The binder, a nanobody, covers a patch where helices meet strands and loops on ribosomal RNA small subunit methyltransferase G from a Gammaproteobacteria bacterium. All structures and binding effects described here are computed, and none is measured.

Target sequence: MRARTQEKLLSLGLSHAQCDVLDDYLSLVRRWNEACGLVSRRDVGRLEERHLLDSMSFLSMLDGRPRLLDIGSGGGFPGMVLALGCPEMDVVLVERSQKKARFLQQVVYELGIARVEVVAQDIRSYEPENLFGTVTARAVTNPINAWSLARPFLNRGGRFLLQTSKPISNPLDDSELCETRPGIVGWISAFEPKNPA

Starting nanobody: QVQLVESGGGLVQSGDSLRLSCTASGRTFGIFYMGWYRQAPGKRRELVADINFFGNTYYADSVKGRFTISRDNTKDTVYLQMNSLKPEDTAVYYCNAQTLLGSVKYWGKGTQVTVSS

The two are predicted to dock like this:
Amino acid sequence: MRARTQEKLLSLGLSHAQCDVLDDYLSLVRRWNEACGLVSRRDVGRLEERHLLDSMSFLSMLDGRPRLLDIGSGGGFPGMVLALGCPEMDVVLVERSQKKARFLQQVVYELGIARVEVVAQDIRSYEPENLFGTVTARAVTNPINAWSLARPFLNRGGRFLLQTSKPISNPLDDSELCETRPGIVGWISAFEPKNPA
Amino acid sequence: QVQLVESGGGLVQSGDSLRLSCTASGRTFGIFYMGWYRQAPGKRRELVADINFFGNTYYADSVKGRFTISRDNTKDTVYLQMNSLKPEDTAVYYCNAQTLLGSVKYWGKGTQVTVSS
């Protein structure tokens, strides 16, 4: 990890231990990327700018919610980064690719991460016992599709977090746009369901 | 605990400029967003402009192109340059800060901006 990036993370309230674990995580992403296709070859040299810091922006919208679901987690952006930034939060990473899910499981094992569960399933087959206060689905590029996948997993007052390249008027049926804030790239918007599940 | 102190408000004529500043003090470590909200009499408080730790900005449509937000992380200070002021910009302007971790929000006491025609 570049010293400049570490200085920024420390200034934002992360501990030295958290910075070290994030650096170990990025090293695992680099090591496994050729085998698993976690990020593009162009992005593997820019993990800090393109993926780590961009994922960090989501931390500001968690608002103390205790459970997060990350749909289509891939290499763990943003779900793994959020788990490492909030070690008290329970995180479920759902990834249907067996190669990518095995990578995520290896990260949990090697880094000793206690509150992360990796579910190697299609999200449409996933049946959790408890719903979530936060859902992310960064890998699902169409916001309407991402919302339809996320909505059934949100508890009352839960939030779906969406990243976009431009500020967005709310295109999501049966949702309330709660806030939009600038991310490192584009904007992050929080949506709540209007109707109770 | 974080304290936010605004300055730079006042009475100006339509078309004039003002520059607001807000300095955070106390436990300012971890602040990710700083920004400006405003509240006119009888209206809800609305976001005017927002800037994150990395310098990325958001502007309300009503002020876009006229207002510029900037931030000095070494001084924990945010600025709002308000150009081409209009009577509808008349409001109390509140500084806001929010942490990255825990999403803790802090508010200033506000500074009055009055734009006469």

Residues are numbered sequentially along each chain, without an antibody numbering scheme. Each candidate is built on the incumbent, the best design so far, and compared with it.

## Candidate 1

Y to L at position 33 with L to I at position 101 is predicted to bind far worse. No reliable pose emerges. In the incumbent, CDR1's Y33 lies against target S60, R181 and P182 and hydrogen-bonds to the P182 backbone, while CDR3's L101 meets target G13, L14 and L59. Losing the ring or moving the branch point could each spoil the fit.

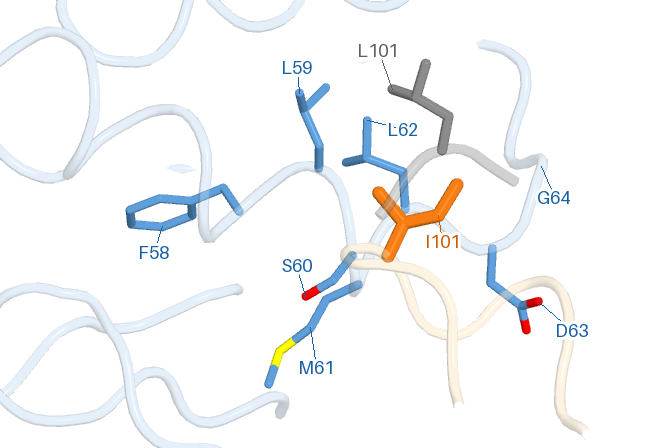
L to I at position 101, overlaid on the incumbent's pose near target L59 and S60, with the old side chain gray, the new one orange and target residues blue. Only one of the repeated predictions is pictured each time, with dashes for its possible hydrogen bonds; some don't hold up in repeat predictions, and the text doesn't count them.

## Candidate 2

L to Y at position 100 is expected to hurt badly. The incumbent's L100, in CDR3, nestles against target L12, L59 and S60, sharing a backbone hydrogen bond with S60. The variant cannot be placed with confidence; tyrosine may be too long and rigid for this space.

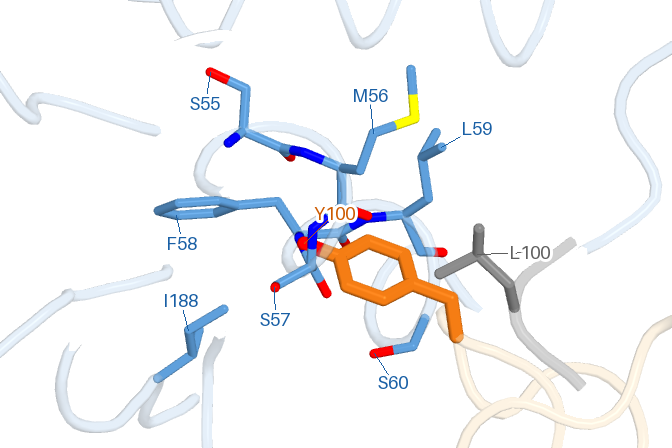
L to Y at position 100, overlaid on the incumbent's pose near target M56, L59 and S60.

## Candidate 3

G to R at position 30 gives a much poorer predicted binder, with an uncertain pose. CDR1's G30 makes a backbone-to-backbone hydrogen bond with target S11. Such a close approach may depend on glycine's small size or flexibility.

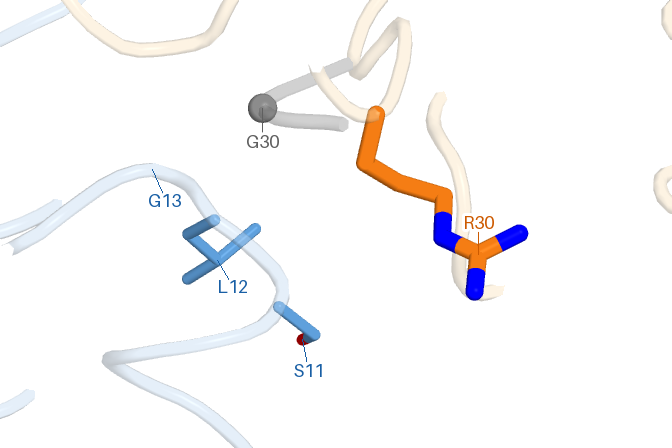
G to R at position 30, with target S11, L12 and G13.

## Candidate 4

I to L at position 31 is predicted to be strongly deleterious. This CDR1 isoleucine only grazes target L12, so its contacts do not explain why the variant lacks a dependable pose. It may support the loop's shape.

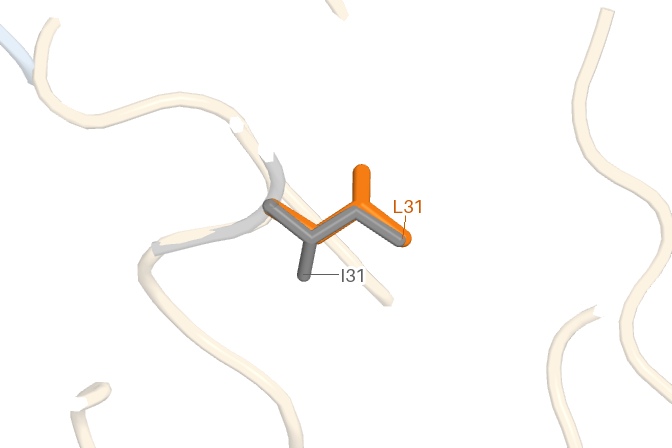
I to L at position 31, overlaid on the incumbent's pose, with no target residue close enough to draw.

## Candidate 5

N to I at position 96 is predicted to be neutral, and the incumbent stays. CDR3's N96 only brushes target R181, and isoleucine makes no lasting contact, so little seems at stake. Elsewhere, binder L100 gains target M56 while binder F53 loses target S11.

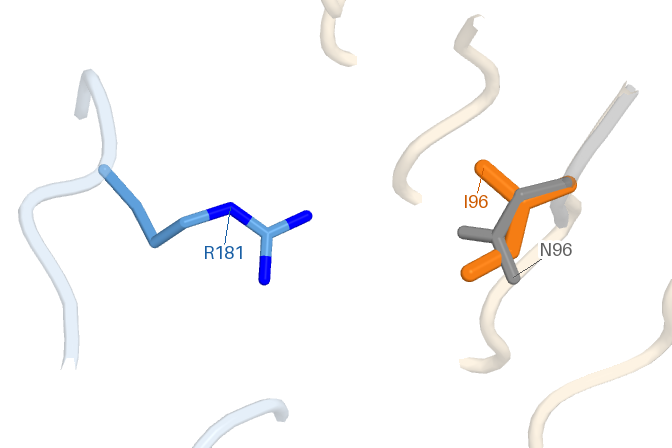
N to I at position 96, with target R181.

## Candidate 6

Together, D to M at position 50 and F to L at position 54 are expected to reduce affinity sharply. The binding mode becomes uncertain. In CDR2, methionine cannot reproduce D50's salt bridge with target R181, and leucine offers less surface than the F54 ring that covers target K8, L12 and I184. Either loss could be responsible.

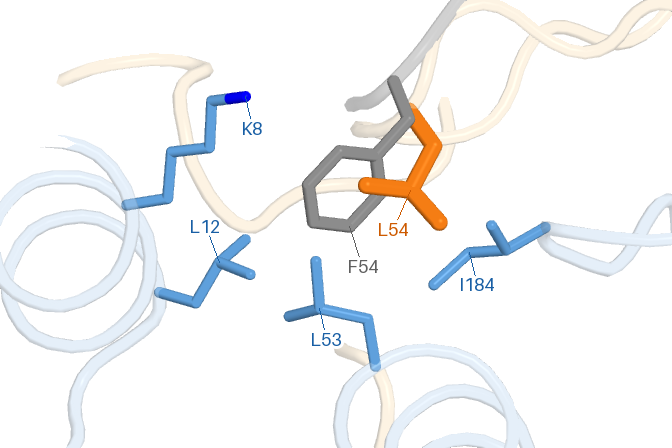
F to L at position 54, overlaid on the incumbent's pose near target K8, L12, L53 and I184.

## Candidate 7

F to V at position 32 leaves predicted binding about the same and is not kept. Both side chains rest against target L12 from CDR1, suggesting that a small hydrophobic group suffices for that contact. Binder L100 trades side-chain contact with target S60 for M56, and binder S103 adds a hydrogen bond to the target's L59 backbone.

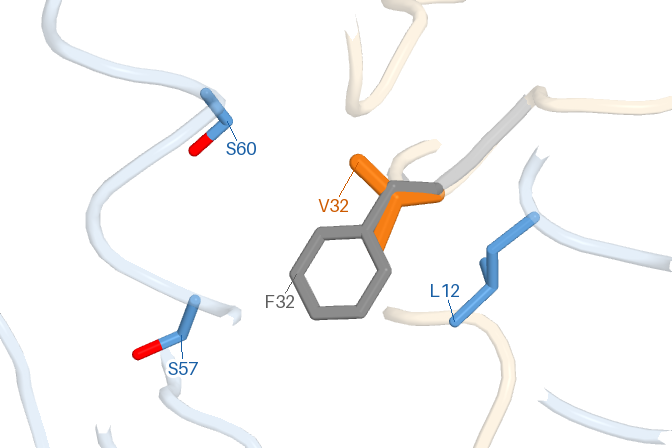
F to V at position 32, with target L12, S57 and S60.

## Candidate 8

With N to S at position 52 and L to N at position 100, the design is predicted to bind much worse. No trustworthy pose is found. CDR2's N52 hydrogen-bonds to the backbone of target P182 and G183, which the shorter serine may not reach. Asparagine at 100 brings a polar amide to the site between target L12 and L59. The two effects cannot be separated.

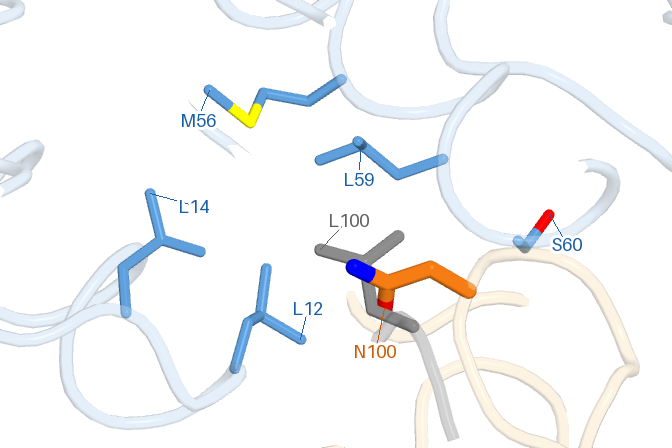
L to N at position 100, overlaid on the incumbent's pose near target L12, L14, M56, L59 and S60.

## Candidate 9

G to F at position 30 plus F to I at position 54 is expected to hurt severely. The model does not settle on a pose. A ring at 30 may obstruct the backbone's approach to target S11, while isoleucine at 54 may cover target K8, L12 and I184 less well than phenylalanine.

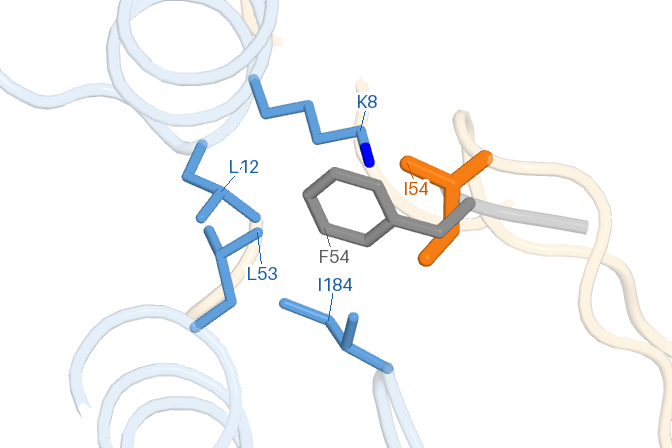
F to I at position 54, with target K8, L12, L53 and I184.

## Candidate 10

Y to L at position 33 and D to N at position 50 make a far poorer predicted binder, whose placement is unresolved. Both original residues engage target R181. Leucine removes the ring lying against it, and asparagine keeps aspartate's shape but loses the charge needed for a salt bridge. Neither substitution is tested alone.

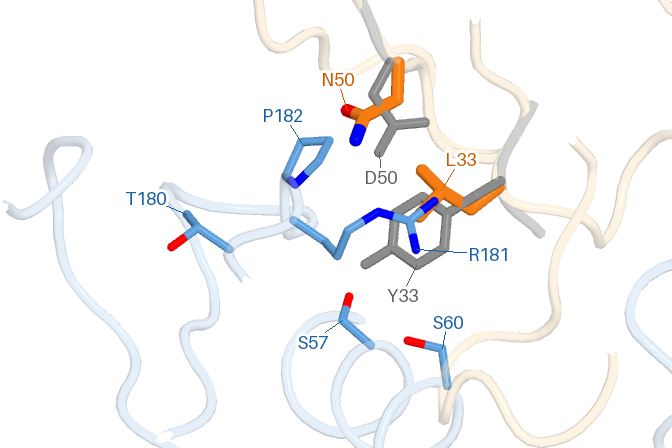
Y to L at position 33 and D to N at position 50, overlaid on the incumbent's pose near target S60, R181 and P182.

## Candidate 11

Pairing G to F at position 30 with F to E at position 54 is predicted to be highly deleterious. Although glutamate might pair with target K8, it also brings charge toward hydrophobic L12 and I184. The added bulk at 30, beside target S11, could equally explain the absence of a credible pose.

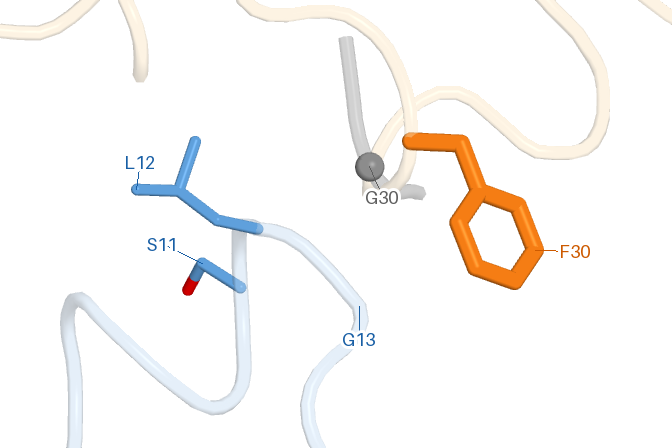
G to F at position 30, overlaid on the incumbent's pose near target S11, L12 and G13.

## Candidate 12

F to Y at position 32 is expected to enhance affinity greatly, and this design becomes the incumbent. Tyrosine keeps the contact with target L12 and adds both packing and a hydrogen bond with target S57. Since phenylalanine and valine perform alike here, the hydroxyl is the likely source of the gain. Binder Y58 also picks up target T180, while binder F53 loses target S11 and binder L100 stops packing against target S60.

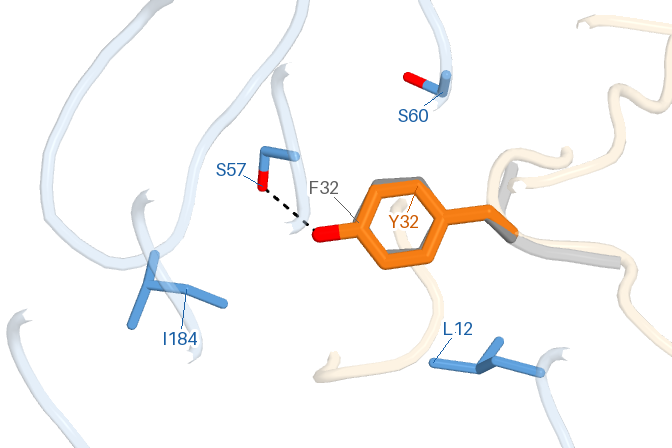
F to Y at position 32, with target L12, S57, S60 and I184.

## Candidate 13

F to T at position 53 with L to I at position 101 is predicted to bind far worse. The pose is no longer well defined. Threonine probably cannot replace the broad CDR2 ring against target K8 and L12. Isoleucine at 101 may also fit poorly beside target L14 and L59, but as in candidate 1, a second substitution obscures its role.

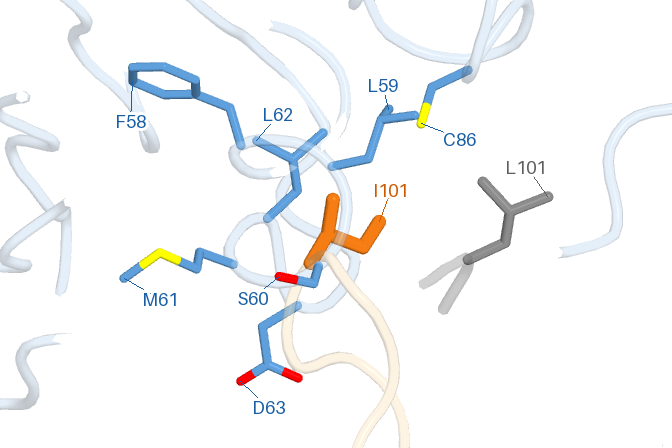
L to I at position 101, overlaid on the incumbent's pose near target L59, S60 and L62.

## Candidate 14

Y to I at position 58 with Q to V at position 98 is expected to help, and both are carried forward. In CDR2, I58 keeps target T180 and P182 and exchanges P167 for W187, a suitable partner for a hydrophobic side chain. In CDR3, V98 gives up glutamine's hydrogen bonds to target R181 and the S60 backbone, retaining only glancing contact.

Binder Y32 gains target S60, binder S103 bonds to the target's L62 backbone, and binder K105 comes near the like-charged target R159. Improved packing may outweigh the costs, though neither substitution can be credited alone.

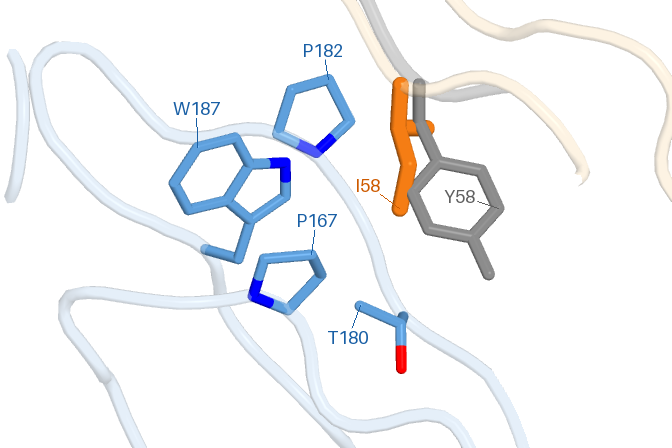
Y to I at position 58, with target P167, T180, P182 and W187.

## Candidate 15

F to S at position 29 with Y to F at position 33 yields a better predicted binder and a new incumbent. F29, in CDR1, no longer has a stable contact, and serine only skims target S11. F33 loses the hydrogen bond to target P182 but adds S57 and M61 to its packing against S60, R181 and P182.

The binder's framework Y37 now hydrogen-bonds to target R181, its N52 and I58 gain packing against target P182 and R181 respectively, and its F54 loses target L12. The ring at 33 may seat better without a hydroxyl, although position 29 could also contribute.

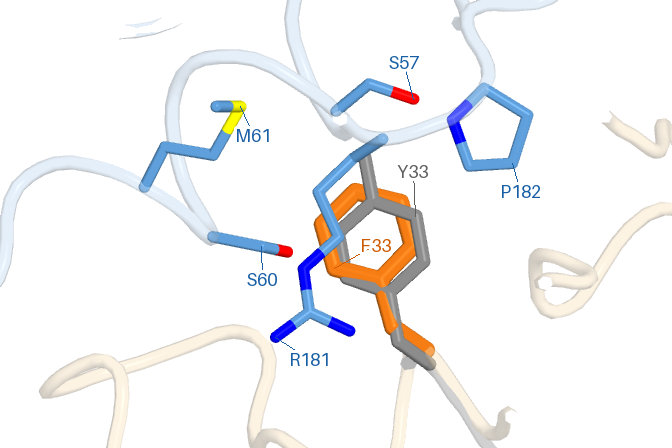
Y to F at position 33, with target S57, S60, M61, R181 and P182.

## Candidate 16

F to W at position 33 is expected to reduce affinity substantially. Tryptophan keeps target R181 and P182 and hydrogen-bonds to S60, but loses packing against S57, S60 and M61. Binder D50 and N52 lose contacts with target P182, including a hydrogen bond from N52. New contacts from binder F53, F54 and N56 apparently do not compensate, and the larger ring probably displaces its neighbours.

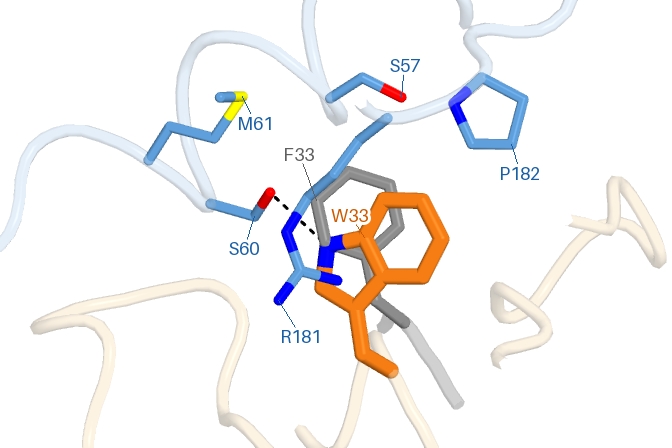
F to W at position 33, with target S57, S60, M61, R181 and P182.

## What the target wants

The best design is candidate 15, which has a confidently modelled interface and is predicted to bind far better than the start. It carries S29, Y32, F33, I58 and V98.

Final nanobody: QVQLVESGGGLVQSGDSLRLSCTASGRTSGIYFMGWYRQAPGKRRELVADINFFGNTIYADSVKGRFTISRDNTKDTVYLQMNSLKPEDTAVYYCNAVTLLGSVKYWGKGTQVTVSS

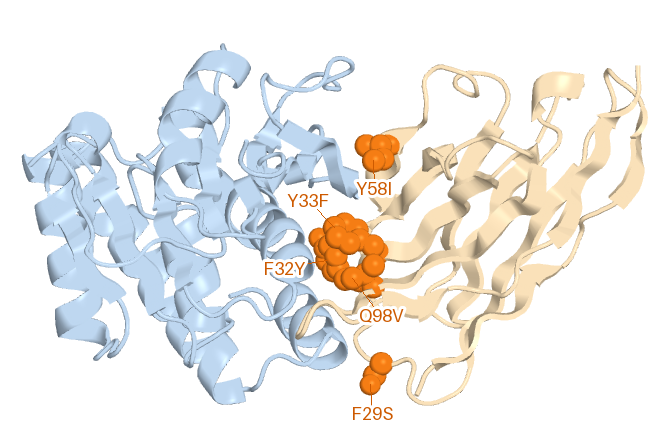
The whole final complex, with the target pale blue, the binder pale orange and side chains that differ from the start as orange spheres.

The predictions most clearly favor tyrosine at binder position 32, which covers target L12 and hydrogen-bonds to S57. Beside it, position 33 suits a ring of phenylalanine's size between target S60, R181 and P182.

Around target R181 and P182, the favored design supplies an acid at 50, hydrogen-bonding groups at 37, 52 and 96, and isoleucine at 58. Along the target's helices, it keeps phenylalanines at 53 and 54 near K8 and leucines at 100 and 101 near L14 and L59. The evidence for many of these choices comes from paired substitutions or modelled contacts alone.

The predictions argue for keeping G30 and I31, and against tryptophan at 33 or tyrosine at 100. With less certainty, they also discourage removing the charge at 50 or the rings at 33, 53 and 54.